# Editing a minibinder against an Actinophytocola protein

The target is a polyketide cyclase/dehydrase/lipid transport protein from Actinophytocola.

Target sequence: MVELKIWTTRQRFKVAALPKRVYELVADIEGWPTVFDTVATVEPLGIERACERFRIVERSGNSWVSVREANPRRLQVRYRRTDAPTPLESMAGVWRIEPKAVGVVVALDHYFSVADDDAETAAEAGRRITAIGAAMLGSLRRTAEFGVVTHHLPTPADRAAQERKAS

Starting binder: MSISSEEFSEALEKLFFYLYMLVAYYEAKINRMRESGNADEEELRRAERMLEILEKAKEIVDRLM

Modelled complex:
Amino acid sequence: MVELKIWTTRQRFKVAALPKRVYELVADIEGWPTVFDTVATVEPLGIERACERFRIVERSGNSWVSVREANPRRLQVRYRRTDAPTPLESMAGVWRIEPKAVGVVVALDHYFSVADDDAETAAEAGRRITAIGAAMLGSLRRTAEFGVVTHHLPTPADRAAQERKAS
Amino acid sequence: MSISSEEFSEALEKLFFYLYMLVAYYEAKINRMRESGNADEEELRRAERMLEILEKAKEIVDRLM
Repeated sequence: MVELKIWTTRQRFKVAALPKRVYELVADIEGWPTVFDTVATVEPLGIERACERFRIVERSGNSWVSVREANPRRLQVRYRRTDAPTPLESMAGVWRIEPKAVGVVVALDHYFSVADDDAETAAEAGRRITAIGAAMLGSLRRTAEFGVVTHHLPTPADRAAQERKAS
Repeated sequence: MSISSEEFSEALEKLFFYLYMLVAYYEAKINRMRESGNADEEELRRAERMLEILEKAKEIVDRLM
């Protein structure tokens, strides 16, 4: 059995929306192209051992496979990658929706390992994971607080969000 | 010496995610071996048995949470 050294990143964002609404935006990965600017398409790959598998295609052309375990009772979505890009060897994450008196706190935690357990490589990877996570949490908050992304025509909010995420 | 419910839950969560990461590692390893088309059959079987064991261990820990 391999021994992995695990690094973690932990992120928390307040979202002024109902817990069920926020959970559904995270859990319904096929809706992610309308929530996250970096996601172009999501392709279902089937269910294996109660885990749902999806191919996520990014606007950059990069794609990866996410194996997901959604738990609506815990307001939690766990996922892992089956294809860890260099320098990662393994990567997993968990979304948690923590109800509050007003709104929610969305927690996004990541766990990862890197080649040769190199601490400097891990620190750089952690910064990239944190930056991507912050962008996703920001897009989630914007979508949940402004409501609807079911339009066939973009709203002013959709156009503003799209413009902010452009390089 | 008394262990709080919170401390126990935190320990189980850390153990769960370590097992979860090992599952991901062996899934990727098995996929690469199958895609290569020339993998050592004994090595592939060992990795598959390890994945099965780790998935069961992960499920047991998850049930305790």

None of these binders has been made or tested, and all structures and binding effects are computed predictions.

## 1. E35→A

Q: Is E35→A predicted to disrupt the binder's association with the target, compared with the parent (the best design so far)?

A: No, association is essentially unaffected. Neither side chain at this first-helix position keeps contact with the target, which probably explains the tolerance. Binder E55 gains a salt bridge to target R80 without evident benefit. The starting design remains the parent.

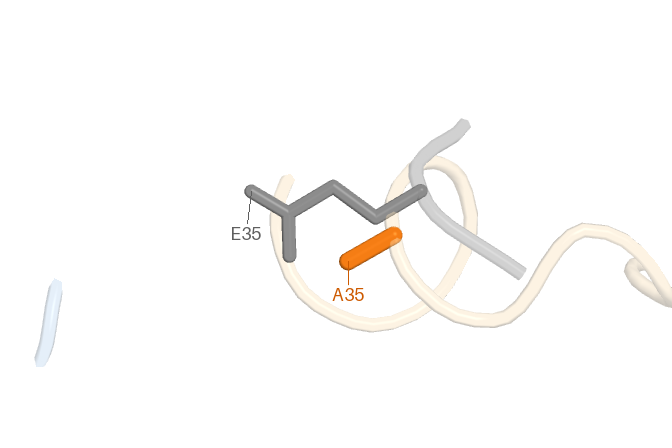
E35→A, with the old side chain gray and the new one orange; target residues, blue in close-ups, are too distant to appear. In every panel, a dashed line is a polar contact in that particular model; only those that persist from model to model count as bonds in the text.

## 2. A24→P

Q: Is the A24→P variant's predicted binding better, worse or tied?

A: Far worse. The alanine rests against target R80, and proline adds target S90, but binder M21 loses its backbone hydrogen bond to S90. Proline lacks the amide hydrogen a helix needs, so it plausibly distorts the first helix in the middle of the interface. The edit is dropped.

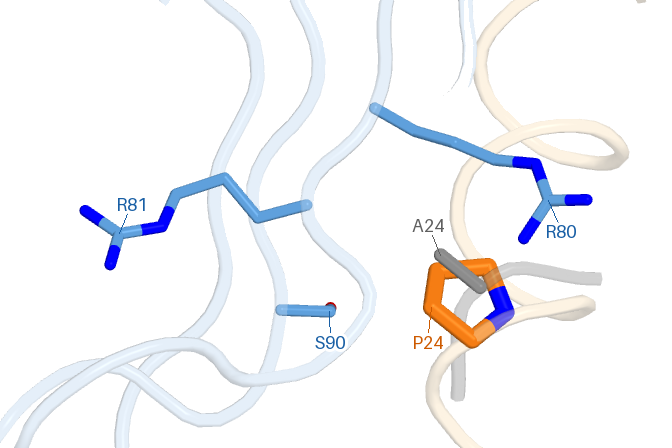
A24→P beside target R80, R81 and S90.

## 3. E13→N and D62→S

Q: Do E13→N and D62→S together damage the modelled interface?

A: Yes, binding likely suffers. Binder E13 forms a salt bridge with target R96, and second-helix D62 bridges target R74 and R78. The neutral replacements only graze the target. Lost charge pairing may outweigh relief from the repulsion between D62 and target E69, but the edits cannot be judged separately. Both are dropped.

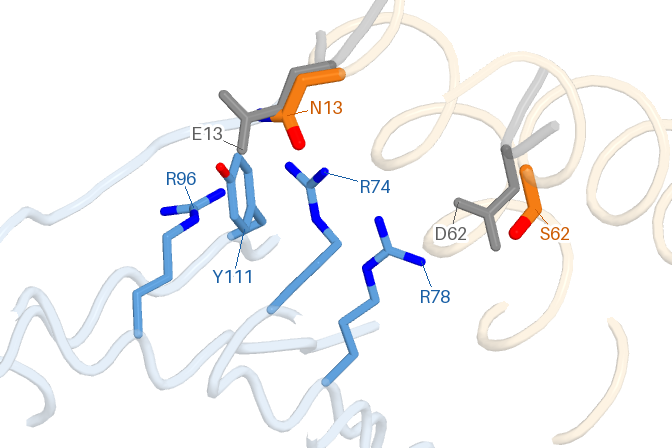
E13→N and D62→S with target R74, R78, R96 and Y111.

## 4. F17→E

Q: Is the F17→E variant expected to bind less or more avidly than the parent?

A: About equally. Phenylalanine lies against target V94 and Y111, whereas glutamate forms a salt bridge with target R96 and a hydrogen bond with Y111. This patch offers both polar and nonpolar partners, so one kind of contact may replace the other. F17 stays.

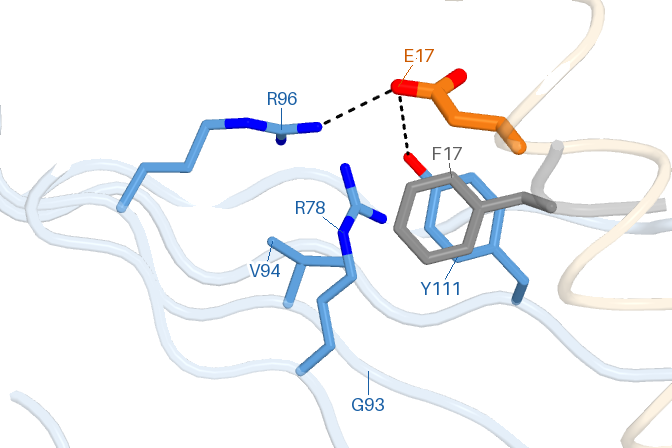
F17→E near target V94, R96 and Y111.

## 5. F16→L and E55→D

Q: Are F16→L and E55→D predicted to disrupt association?

A: Yes, association is disrupted. Binder F16 lies against target R78, which leucine hardly reaches. On the second helix, D55 keeps the salt bridge to target R49. Aromatic rings pair well with arginine, so losing the ring is a possible cause, though neither edit is isolated. Both are dropped.

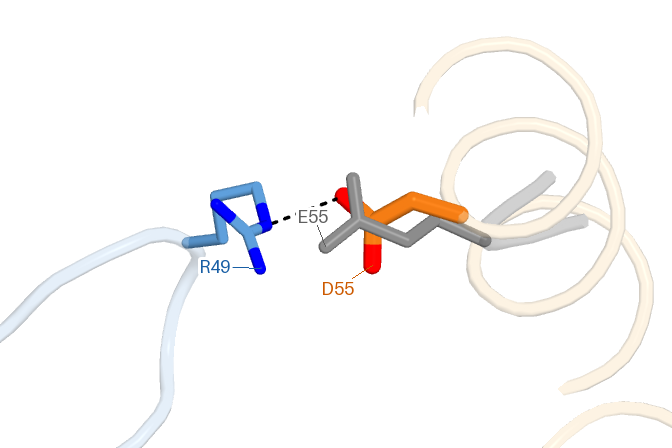
E55→D beside target R49.

## 6. E13→L and N31→D

Q: Tag the predicted binding of the E13→L, N31→D variant: better, worse or tie.

A: Tie. Leucine gives up the salt bridge to target R96, and binder position 31 only brushes target T82 with either side chain. Binder Y20 gains a hydrogen bond to target E69, so the changes may be minor or may cancel. The parent stands.

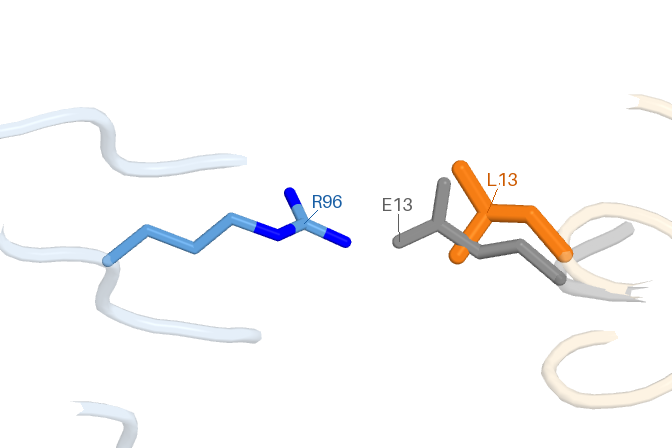
E13→L near target R96.

## 7. E13→Q

Q: Does E13→Q damage the modelled interface?

A: No, binding likely holds. Glutamine keeps glutamate's length without its charge, and the salt bridge to target R96 fades to a glancing contact. With no other edit involved, this suggests the bridge contributes little. E13 stays.

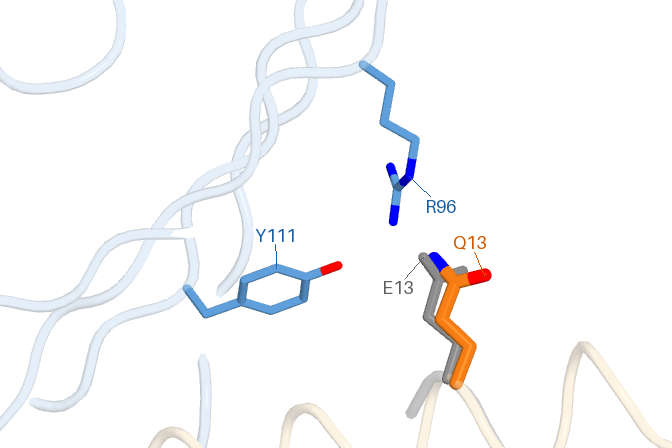
E13→Q near target R96 and Y111.

## 8. Y25→S

Q: Is the Y25→S variant expected to bind less or more avidly than the parent?

A: Less avidly. Tyrosine covers V2 and L4 in the target's N-terminal loop, while serine reaches only L4. Binder L22 also loses target M1. This hydrophobic stretch appears to need more surface than a small polar side chain supplies. Y25 stays.

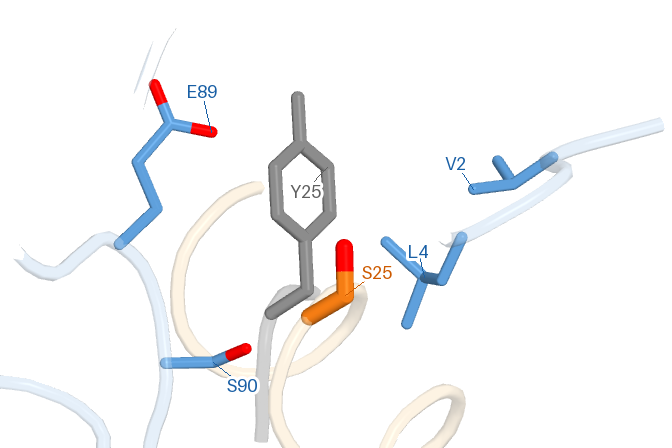
Y25→S with target V2, L4, E89 and S90.

## 9. F17→L

Q: Is F17→L predicted to disrupt association?

A: No, association is essentially unaffected. Leucine retains target Y111 but loses V94, and binder M21 loses its backbone hydrogen bond to target S90. As with glutamate, the site seems to manage without a ring. The edit is not kept.

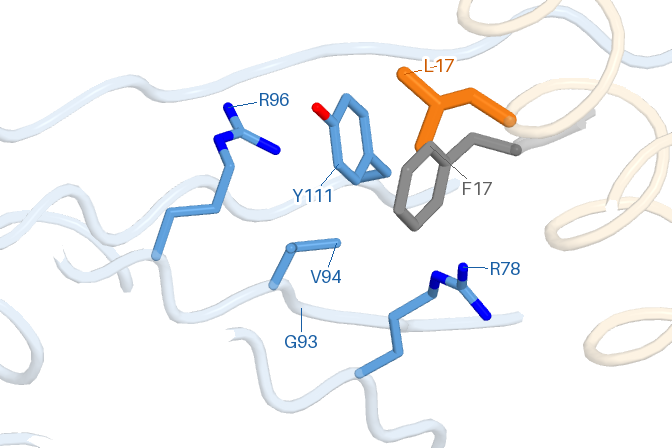
F17→L near target V94, R96 and Y111.

## 10. E55→L

Q: Is the E55→L variant's predicted binding better, worse or tied?

A: Better. A salt bridge to target R49 gives way to nonpolar contact with the same residue. Arginine has a hydrocarbon stem that can suit leucine, and removing glutamate may also spare the cost of stripping water from a charge. This variant becomes the parent.

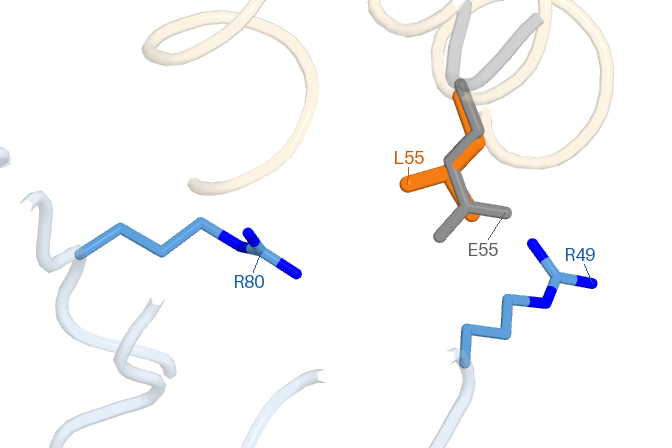
E55→L with target R49 and R80.

## 11. A24→G

Q: Does A24→G damage the modelled interface?

A: No, binding likely holds. Without alanine's methyl group, contact with target R80 becomes faint, suggesting that a very small residue suffices here. Binder R34 gains a salt bridge to target E48 while binder L55 loses target R49, so these shifts may offset each other. A24 stays.

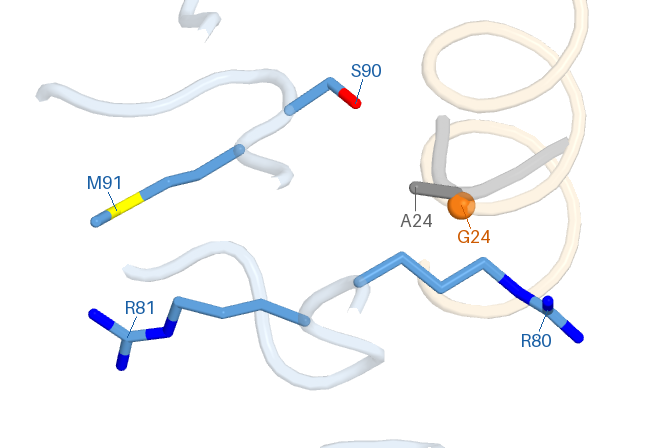
A24→G facing target R80, R81, S90 and M91.

## 12. F17→W and A28→N

Q: With F17→W and A28→N, is the variant expected to bind less or more avidly than the parent?

A: More avidly. Tryptophan keeps target V94 and Y111 and extends to R78. Farther along the first helix, where alanine only skims target T82 and A84, asparagine rests on T82 and hydrogen-bonds to the target backbone at R81, D83 and A84. Binder R32 adds hydrogen bonds to the backbone of target A84 and L88.

A broader ring and an amide suited to exposed loop backbone could each help, but neither can be credited alone. Both edits join E55→L in the new parent.

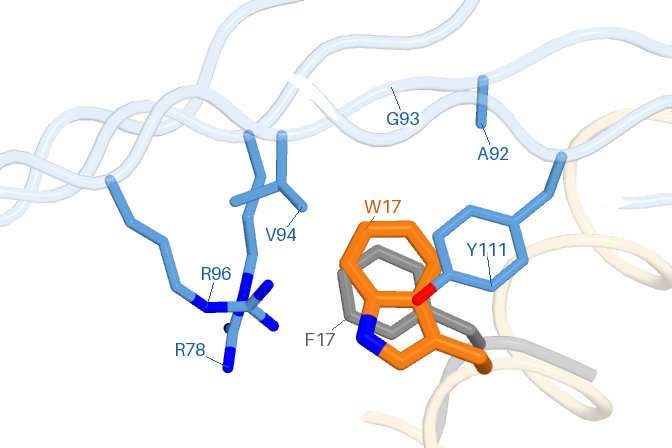
F17→W with target R78, V94 and Y111.

## 13. L55→I

Q: Is L55→I predicted to disrupt association?

A: No, association is essentially unaffected. Isoleucine sits against target R49 as leucine does, suggesting that a medium hydrophobic side chain serves here whatever its branching. L55 stays.

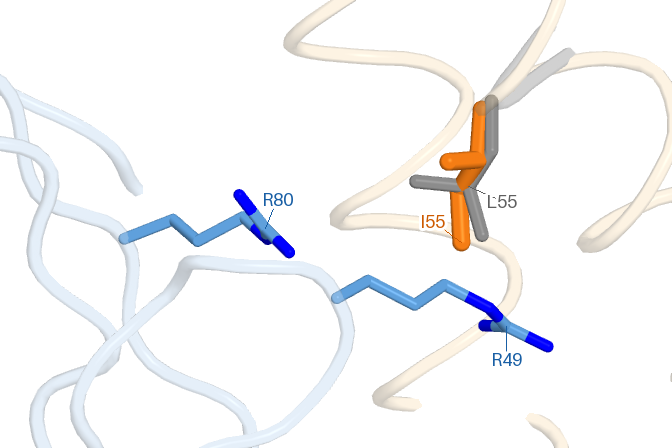
L55→I with target R49 and R80.

## 14. W17→K and A24→H

Q: Tag the predicted binding of the W17→K, A24→H variant: better, worse or tie.

A: Worse, by a wide margin. Lysine keeps target Y111 but loses R78 and V94. Histidine adds hydrogen bonds to the backbone of target R81 and M91, yet binder V23, Y25 and E27 each lose a contact. Positive charge near target arginines, crowding at position 24, or both could be responsible. Neither edit is kept.

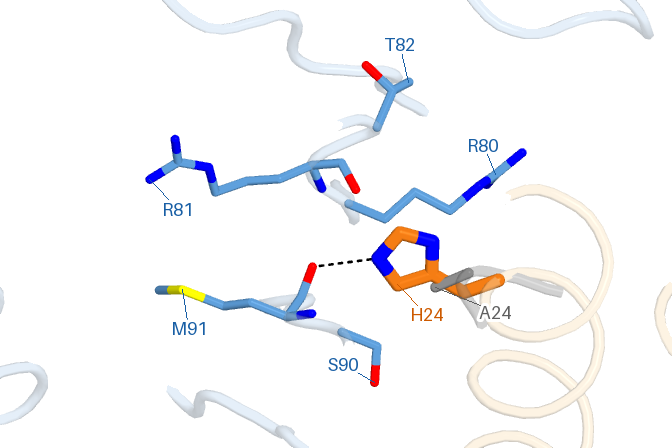
A24→H among target R80, R81, S90 and M91.

## 15. E13→F

Q: Does E13→F damage the modelled interface?

A: No, binding likely holds. The salt bridge to target R96 disappears and the ring finds no lasting partner, so added bulk seems to gain nothing here. The parent stands.

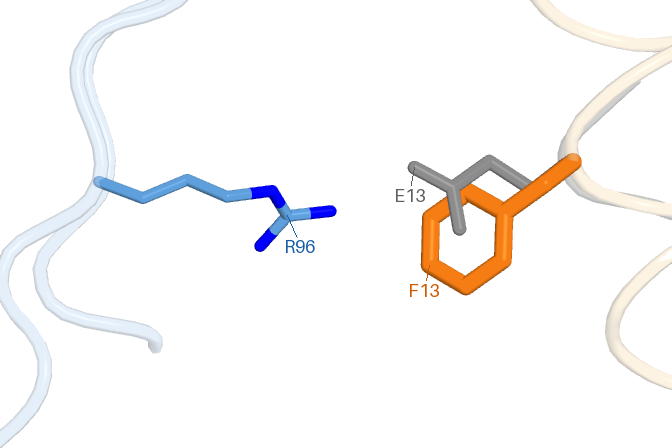
E13→F near target R96.

## 16. E13→L

Q: Is the variant with E13→L alone expected to bind less or more avidly than the parent?

A: About equally. Leucine again loses target R96 without forming a replacement contact, supporting the inference that this salt bridge is dispensable. E13 stays.

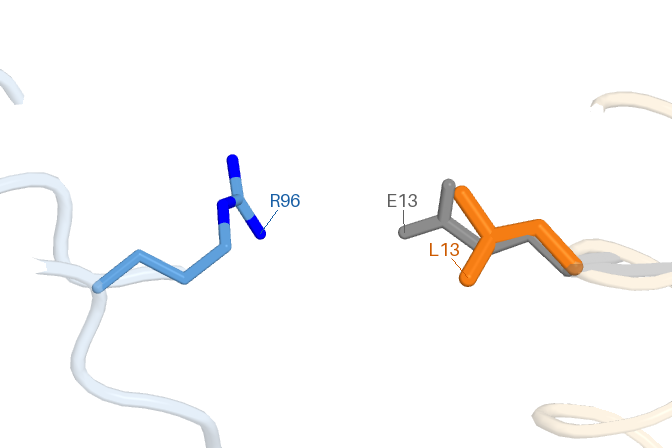
E13→L near target R96.

## 17. Y20→L and E27→K

Q: Are Y20→L and E27→K predicted to disrupt association?

A: Yes, severely. Binder Y20 spans target R78, Y79, R80 and A92 and hydrogen-bonds to R80, whereas leucine merely grazes A92. Lysine turns binder E27's salt bridge with R80 into a meeting of positive charges, and binder V23 and A24 lose R80 too. The cluster around this arginine appears important, though each edit's share is unknown. Both are dropped.

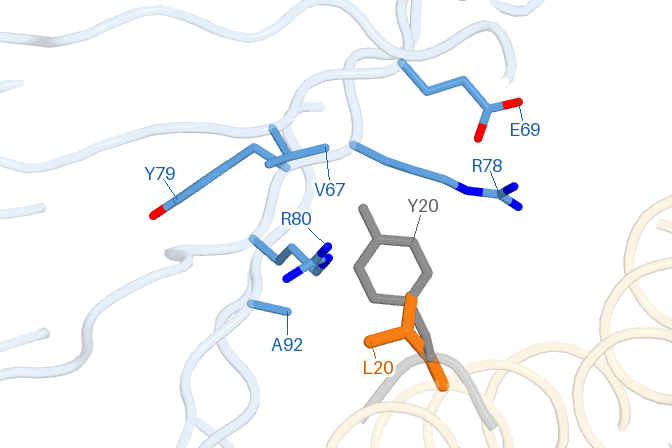
Y20→L with target R78, Y79, R80 and A92.

## 18. A24→W and L55→W

Q: Is predicted binding better, worse or tied with A24→W and L55→W?

A: Worse. Binder W24 reaches beyond target R80 to R81, S90 and M91, but binder M21 loses target Y111 and F112. Binder W55 loses target R49. Bulk at position 24 may displace the helix, although the loss at 55 could matter too. Neither edit is kept.

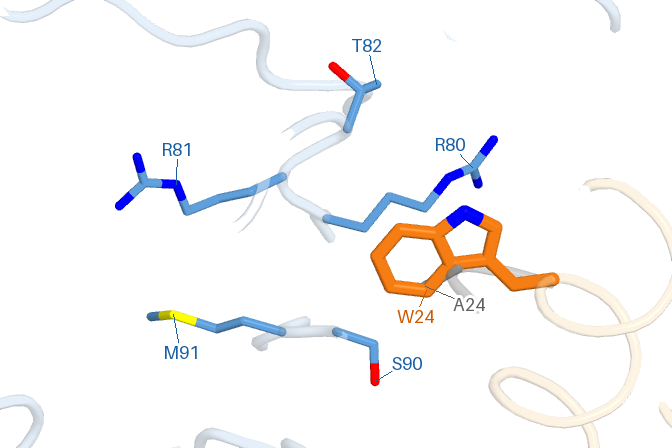
A24→W among target R80, R81, S90 and M91.

## 19. L22→Q

Q: Does L22→Q damage the modelled interface?

A: No, binding likely holds. Glutamine trades nonpolar contact with target M1 and L4 for a hydrogen bond to the backbone of target V2. Binder Y18 shifts from target L4 and I6 to M1, suggesting that the loop accepts more than one arrangement. L22 stays.

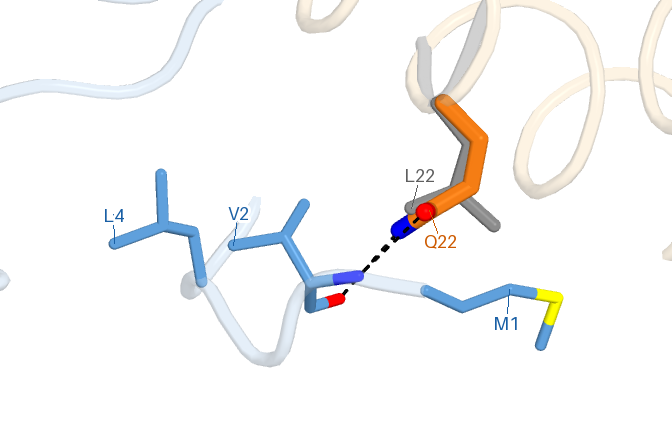
L22→Q with target M1, V2 and L4.

## What the predictions favor

The best design overall is the variant from trial 12, carrying F17→W, A28→N and E55→L. Its interface is modelled with confidence, and it is predicted to bind better than the starting design.

Final binder: MSISSEEFSEALEKLFWYLYMLVAYYENKINRMRESGNADEEELRRAERMLEILLKAKEIVDRLM

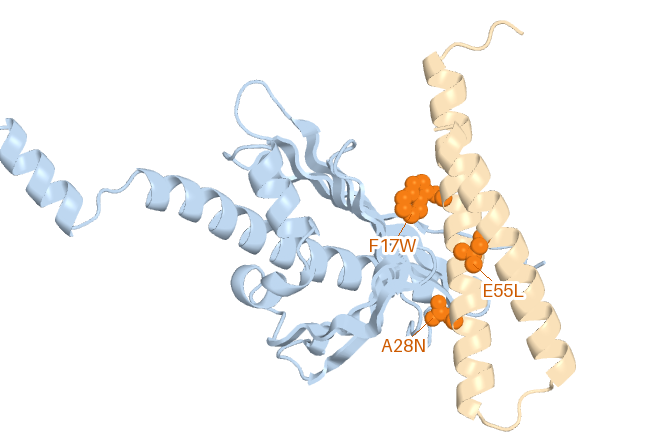
The final complex, with the target pale blue, the binder pale orange and the side chains that differ from the start as orange spheres.

The predictions favor a first helix laid across the target's arginine-rich strands, with aromatic F16 and Y20 at target R78, and Y20 and acidic E27 at target R80. Binder Y25 supplies a large ring for target V2 and L4. Binder Y18, M21 and Y26 also line the interface but are never edited. Tryptophan at binder position 17 and asparagine at 28 are favored as a pair, covering the target's V94 and Y111 patch and bonding to its loop backbone.

On the second helix, the predictions favor leucine or isoleucine at 55, facing target R49, and tentatively an acid at 62, facing target R74 and R78. Binder positions 13 and 35 look permissive, and 22 accepts glutamine.

Binder position 24 fares best with alanine or glycine. Avoid proline there, and avoid shrinking Y25 to serine. On the less certain evidence of paired edits, the predictions also disfavor bulk at 24 or 55, loss of the rings at 16 or 20, and lysine at 17 or 27, close to the target's arginines.